# A nanobody against a glutathione S-transferase

The target is glutathione S-transferase from Dioscorea zingiberensis: MGEKGVKLFGTWASPFSLRVELALKLKGVEYEFMDEDLQNKSQELLHYNPITKKIPVLVHNGKPLAESTVIVEYVDEAWPNGYRIMPQDPFEKAQARFWAHFIEDKCLKAVFPVYTSTGEELNKAVKEAQETLKALEKALEGKKFFGGETIGYLDIVAGWMPYLIRMTEELAGVTVVDAGTLPLLNAWFDDFLDVDVVKSSLPPKDKLYAFNRARREKLQSGQKAH

The starting binder is a nanobody (VHH): EVQLVESGGGLVQPGGSLRLSCAASGSIFGYGYVAWYRQAPGKGRELVAGITFTGSTDYADSVKGRFTISRDNAKNTLYLQMNSLRPEDTAVYYCAFSPRGRVRGIGPDYWGQGTLVTVSS

Co-folded model of the target and the binder:
Amino acid sequence: MGEKGVKLFGTWASPFSLRVELALKLKGVEYEFMDEDLQNKSQELLHYNPITKKIPVLVHNGKPLAESTVIVEYVDEAWPNGYRIMPQDPFEKAQARFWAHFIEDKCLKAVFPVYTSTGEELNKAVKEAQETLKALEKALEGKKFFGGETIGYLDIVAGWMPYLIRMTEELAGVTVVDAGTLPLLNAWFDDFLDVDVVKSSLPPKDKLYAFNRARREKLQSGQKAH
Amino acid sequence: EVQLVESGGGLVQPGGSLRLSCAASGSIFGYGYVAWYRQAPGKGRELVAGITFTGSTDYADSVKGRFTISRDNAKNTLYLQMNSLRPEDTAVYYCAFSPRGRVRGIGPDYWGQGTLVTVSS
């Protein structure tokens, strides 16, 4: 039963591994989680993803697939019955992929400097993150979730935001998302975190905070783990 | 934040029975791996029984046929029915929850405080 050949290589703290976990859980697909140490990647991970050597990697019946958003689409297609993640309409599907690319290419890149910067650079990073996130609010207009009444593909892709942006705000002592500046995302943060599958999938808050505090300090000192 | 509270431990004679309960905060058991672990004096924690979000169960060989894991998702409660208890079953029993399902290489993320089971004549 649990050996139907679904393994997920990831880390307990990775938002990208979480995307795949949410997809699998929504589909009711059992999986074995292979927790990696990114400083000492296993030979098994390197075997399955020799190209990028990154997590997450889904291995289904011995066949590996990398890149979290690609994996989420695969999961939706490979288990087509039950919960639907992607929109079925071709135009809506294309729009979902556009916004997923925007999240990957623009939102992640805009938010990361808030995590790493201090002083005046931090103030600049916050302003730039807010401008980029304001554009994303267009995809949320008139909806509770990006997927509509229930979470869908874009909610899963953006799912790092409600907890990692809040974590970053706490660590850096700033506000990025609030009801005044980003009202739609602010409401969505609460709504997304209240979804049962999401609540039950997040790591312990204190453990995640300590992990990210240490990681942030390393990045700010210019020291990187080798 | 997930909280797990065990109850039902105690002193019992060999051959007796106990039922352990674990109450969880929130509606979490439907989406993760929940399990009973035990730790005997001077030993490490070991898996006793687990149940996945799809309902598949795991049992340690030493307890198969004697222990039954079950859950009630409506009550957010995990159970361990322990029959035909032996002195070797003496341990602190822990309720545990892993949001990521079955995990190779690490244990569960959330643990209860434990409940003591003593099997003694």

The target site includes a strand running from Glu32 to Asp35, the loop before it carrying Glu30, a helix bearing Glu21 and Lys25, and the stretch from Asp196 to Lys207. Residues are numbered sequentially along each chain, not by an antibody scheme. All structures and binding outcomes here are computed, not measured. Each variant is compared with its parent, the best design up to that point.

## 1. Positions 104 and 109

The binder's CDR3 receives proline in place of Arg104 and asparagine in place of Asp109. Arg104 forms salt bridges with target Glu32 and Glu44 and pairs its backbone with Phe33, while Asp109 bridges to target Lys207.

Predicted binding is greatly reduced, and no reliable pose emerges. Both charges vanish, and proline cannot donate a backbone hydrogen bond, but the effects of these mutations cannot be separated.

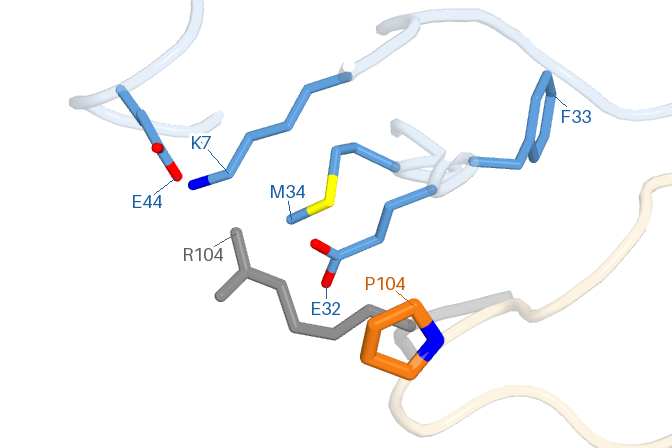
Proline in place of Arg104 near target Glu32, Phe33 and Glu44, with the old side chain gray, the new one orange and target residues blue. These views use one predicted model apiece and draw its polar contacts as dashes; the text counts only contacts that most of the models share.

## 2. Positions 31 and 53

This variant has phenylalanine in place of Tyr31 in CDR1 and leucine in place of Phe53 in CDR2. The tyrosine rests against target Lys25, Asp196 and Val197, and Phe53 covers target Lys25 and Gly28 through Tyr31.

The variant is expected to be a weaker binder, and its placement is uncertain. Losing the hydroxyl, the aromatic ring at 53, or both could be responsible.

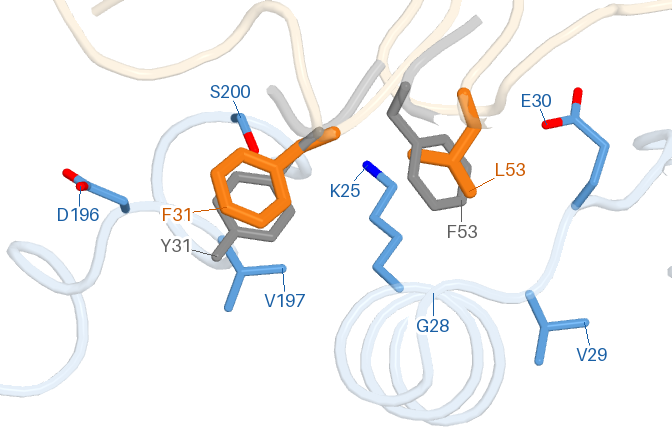
Phenylalanine at binder position 31 and leucine at 53, with target Lys25, Gly28, Asp196 and Val197.

## 3. Positions 103 and 106

In CDR3, threonine is put in place of Val103, which lies against target Phe33, and arginine in place of Ile106, which touches target Asp35.

The modelled interface improves, and this variant becomes the parent. Thr103 only grazes the strand, while Arg106 forms a salt bridge with Asp35 and reaches target Trp12. Binder Arg100 gains a salt bridge to Glu21 and a hydrogen bond to the Ser201 backbone, although binder Asp109 loses its bridge. Polar residues may suit this acidic edge, but neither mutation can yet take the credit.

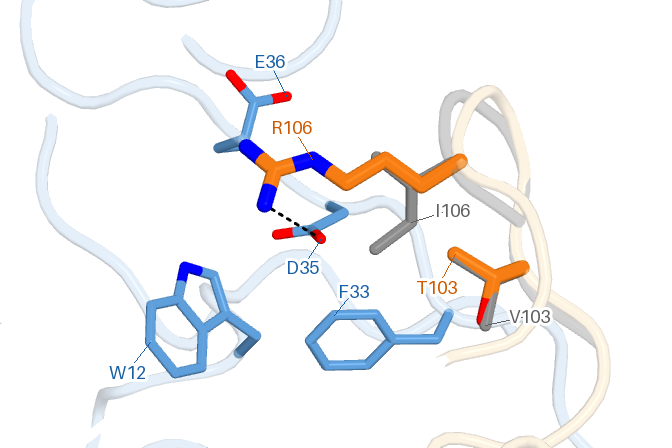
Threonine at 103 and arginine at 106, with target Trp12, Phe33 and Asp35.

## 4. Position 31

Arginine is tried in place of the binder's Tyr31, whose backbone hydrogen-bonds to target Lys25 and whose ring meets Lys25, Asp196 and Val197.

The variant ranks far worse, with no dependable docking arrangement. Although Asp196 offers a counter-charge, arginine probably replaces the ring's packing poorly and may be repelled by Lys25.

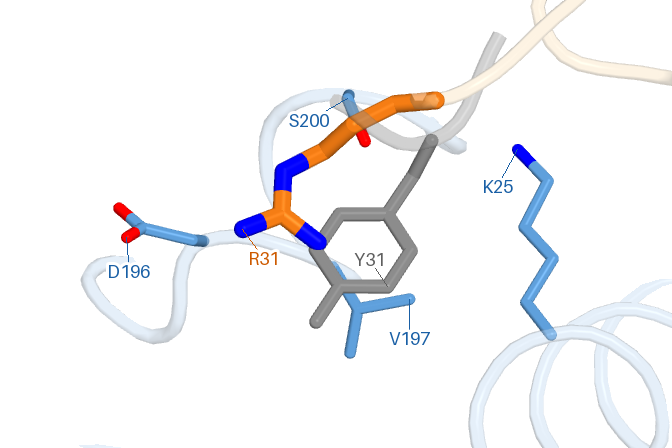
Arginine in place of binder Tyr31, with target Lys25, Asp196 and Val197.

## 5. Position 30

CDR1 takes isoleucine in place of Gly30, which has no consistent contact with the target.

The mutation is predicted to weaken binding greatly. Isoleucine makes no steady contact either, yet binder Arg100 loses its bonds to Glu21 and Ser201. The loop may need a backbone shape that glycine adopts easily and a branched residue resists.

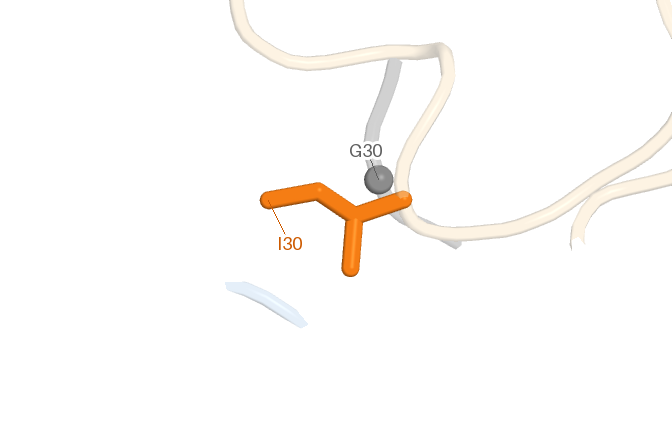
Isoleucine in place of binder Gly30, with no target residue near enough to draw.

## 6. Position 102

Serine goes in place of Arg102, a CDR3 residue that forms a salt bridge with target Glu30 and pairs backbone to backbone with Phe33.

The modelled interface deteriorates sharply. Serine keeps that pairing and adds one with target Tyr31, but the salt bridge is gone. Backbone bonds apparently cannot make up for the missing charge.

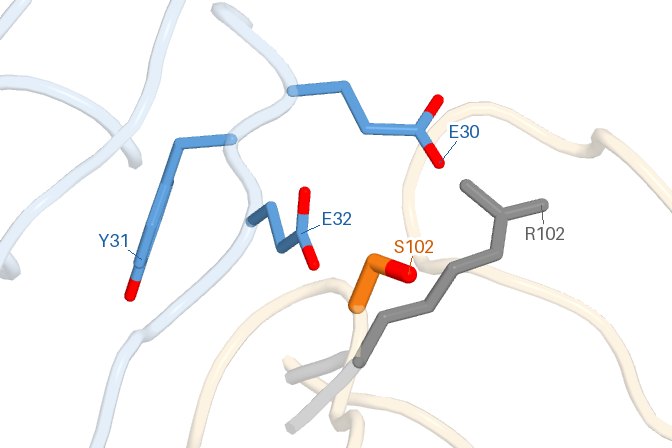
Serine in place of Arg102, beside target Glu30, Tyr31 and Glu32.

## 7. Position 99

Here aspartate stands in place of Pro99 in CDR3. The proline touches target Ser201, and its backbone accepts a hydrogen bond from Lys25.

A much weaker binder is expected, and the prediction settles on no convincing pose. Aspartate plausibly loosens the loop and brings a charge into a snug spot, despite the nearby lysine.

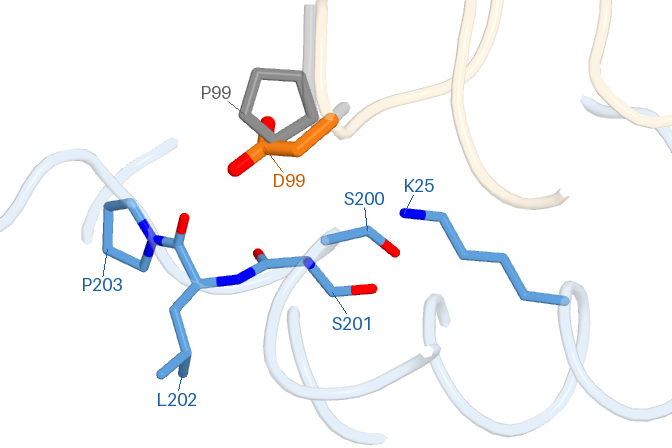
Aspartate in place of Pro99, with target Lys25 and Ser200 through Pro203.

## 8. Positions 29 and 106

The mutations are leucine in place of Phe29, a CDR1 residue without steady target contact, and serine in place of Arg106, which engages target Trp12 and Asp35.

Predicted binding is essentially unchanged, so the parent stays. Leu29 also stays off the target. Ser106 hydrogen-bonds to Asp35, and binder Asp109 recovers its bridge to Lys207. A neutral polar partner may suffice for Asp35, although the second mutation could mask a cost.

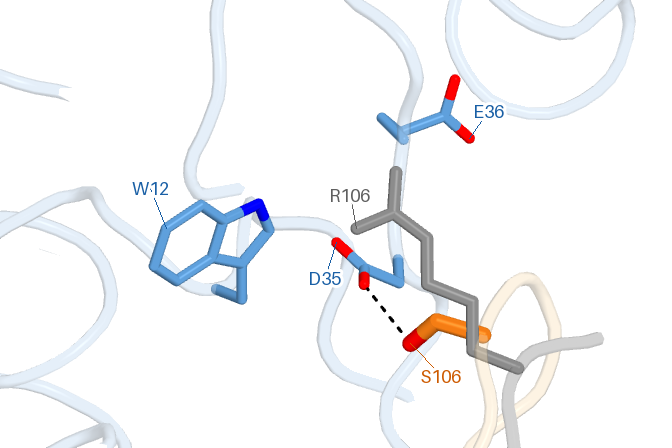
Serine in place of Arg106, with target Trp12, Asp35 and Glu36.

## 9. Position 103

Valine returns in place of the binder's Thr103, which makes only glancing contact with target Phe33 and Asp35.

This reversion ranks far worse. Valine leans on Phe33 again, but binder Arg100 loses its bonds to Glu21 and Ser201. Threonine therefore matters in its own right alongside Arg106. Since valine is similar in shape, the hydroxyl may help arrange CDR3.

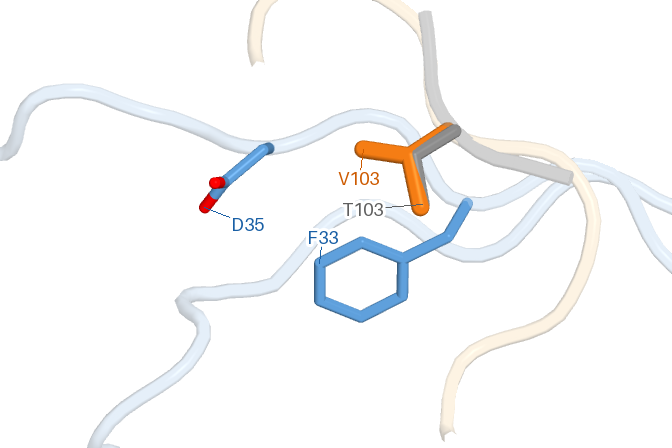
Valine in place of Thr103, next to target Phe33 and Asp35.

## 10. Position 98

Near the base of CDR3, asparagine is introduced in place of Ser98, which has no lasting contact with the target.

Predicted binding is greatly improved, and the variant becomes the parent. Asn98 makes no steady contact itself. However, the binder's Ile28 backbone now hydrogen-bonds to target Ser200, its Tyr31 reaches that same serine, and its Thr103 settles against Phe33, while its Glu1 releases Pro204 and Lys205. The benefit seems indirect, perhaps through better positioning of the loops.

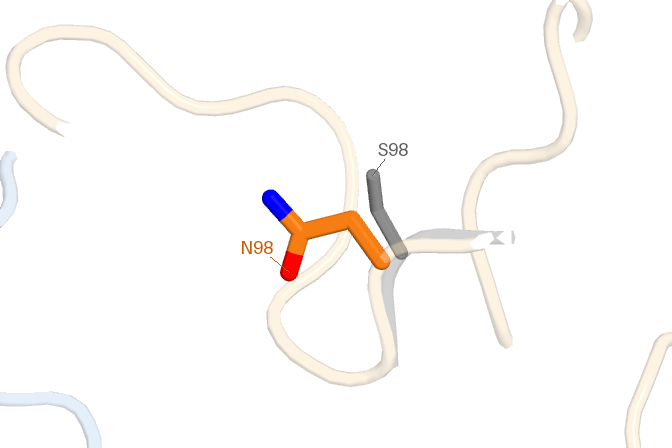
Asparagine in place of binder Ser98, with no target residue within drawing range.

## 11. Position 106

The binder now carries tryptophan in place of Arg106, which touches target Trp12, bridges to Asp35 and lies near the like charge of Lys207.

Tryptophan is predicted to weaken binding substantially. It touches Asp35 without a salt bridge and misses Trp12, and binder Arg100 loses its bridge to Glu21. A bulky, largely nonpolar ring seems a poorer partner for the carboxylate than arginine or serine.

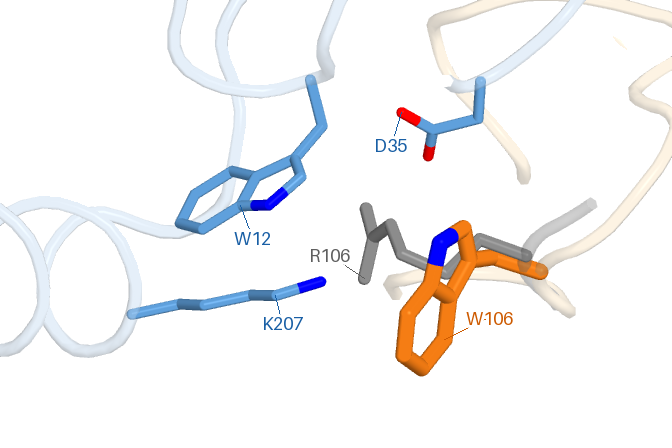
Tryptophan in place of Arg106, with target Trp12, Asp35 and Lys207.

## 12. Position 53

Leucine in place of Phe53 is now the sole mutation. In the parent, this CDR2 ring lies against target Lys25, Gly28 and Tyr31.

Predicted binding is reduced. Leucine retains the Lys25 and Tyr31 contacts but loses Gly28, suggesting that a flat ring covers this surface better than a shorter, branched chain.

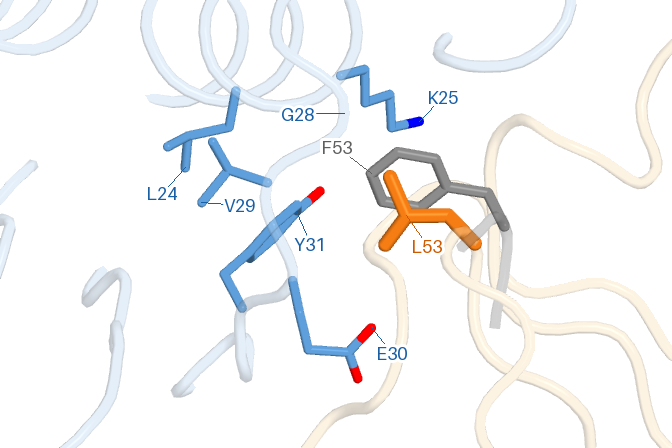
Leucine in place of Phe53, with target Lys25, Gly28 and Tyr31.

## 13. Position 102

This variant places leucine in CDR3 instead of Arg102, the salt-bridge partner of target Glu30 and a backbone partner of Phe33.

The modelled interface deteriorates markedly. As with serine, the backbone pairing survives and the salt bridge does not. A small polar and a larger nonpolar replacement both fare badly, which points to a need for arginine's charge and reach.

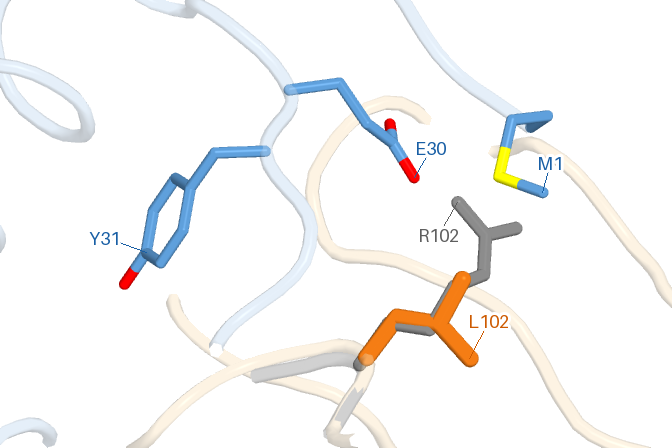
Leucine in place of Arg102, near target Glu30 and Tyr31.

## 14. Position 53

Tyrosine in place of Phe53 adds a hydroxyl to the binder ring that contacts target Lys25, Gly28 and Tyr31.

The variant ranks worse. Tyrosine keeps that packing and adds hydrogen bonds to the backbone of target Leu24 and Val29, so the contacts do not explain the result. Stripping water from the hydroxyl may cost more than the bonds return.

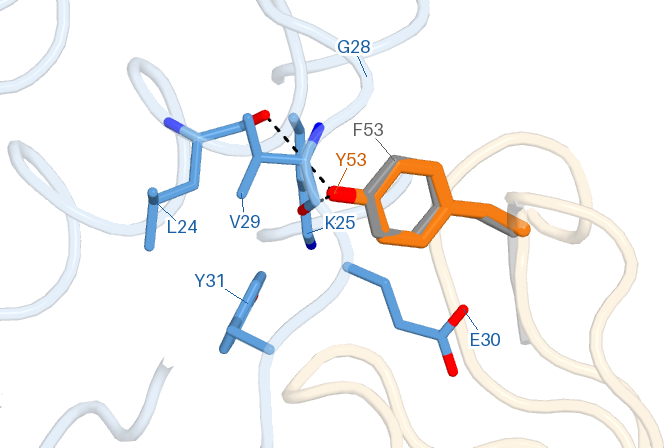
Tyrosine in place of Phe53, with target Leu24, Lys25, Gly28, Val29 and Tyr31.

## What this target wants

The best design is variant 10, which carries Asn98, Thr103 and Arg106. It has a confidently modelled interface and is predicted to bind far better than the start.

Its sequence is: EVQLVESGGGLVQPGGSLRLSCAASGSIFGYGYVAWYRQAPGKGRELVAGITFTGSTDYADSVKGRFTISRDNAKNTLYLQMNSLRPEDTAVYYCAFNPRGRTRGRGPDYWGQGTLVTVSS

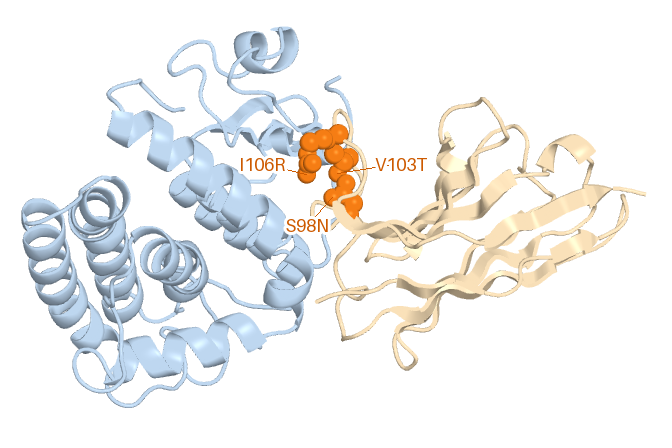
The final complex, with the target pale blue, the binder pale orange and the side chains that differ from the start as orange spheres.

The predictions favor a CDR3 that pairs its backbone with the target strand at Phe33 and supplies positive charge to the surrounding acids. Binder Arg102 meets Glu30, Arg100 meets Glu21, Arg104 meets Glu44 and Arg106 meets Asp35. Of these, Arg102 has the clearest support, and serine may serve at 106. Binder Thr52 and Thr54, never varied, also hydrogen-bond to Glu30.

Around target Lys25, the predictions favor tyrosine at binder position 31 and phenylalanine at 53. They also favor Gly30, Asn98, Pro99 and Thr103, which probably act largely through loop shape. They disfavor removing the charge at 102, introducing arginine at 31 or aspartate at 99, and placing isoleucine at 30, valine at 103 or tryptophan at 106. Nor do they reward extra hydrogen bonds for their own sake, as tyrosine at 53 shows.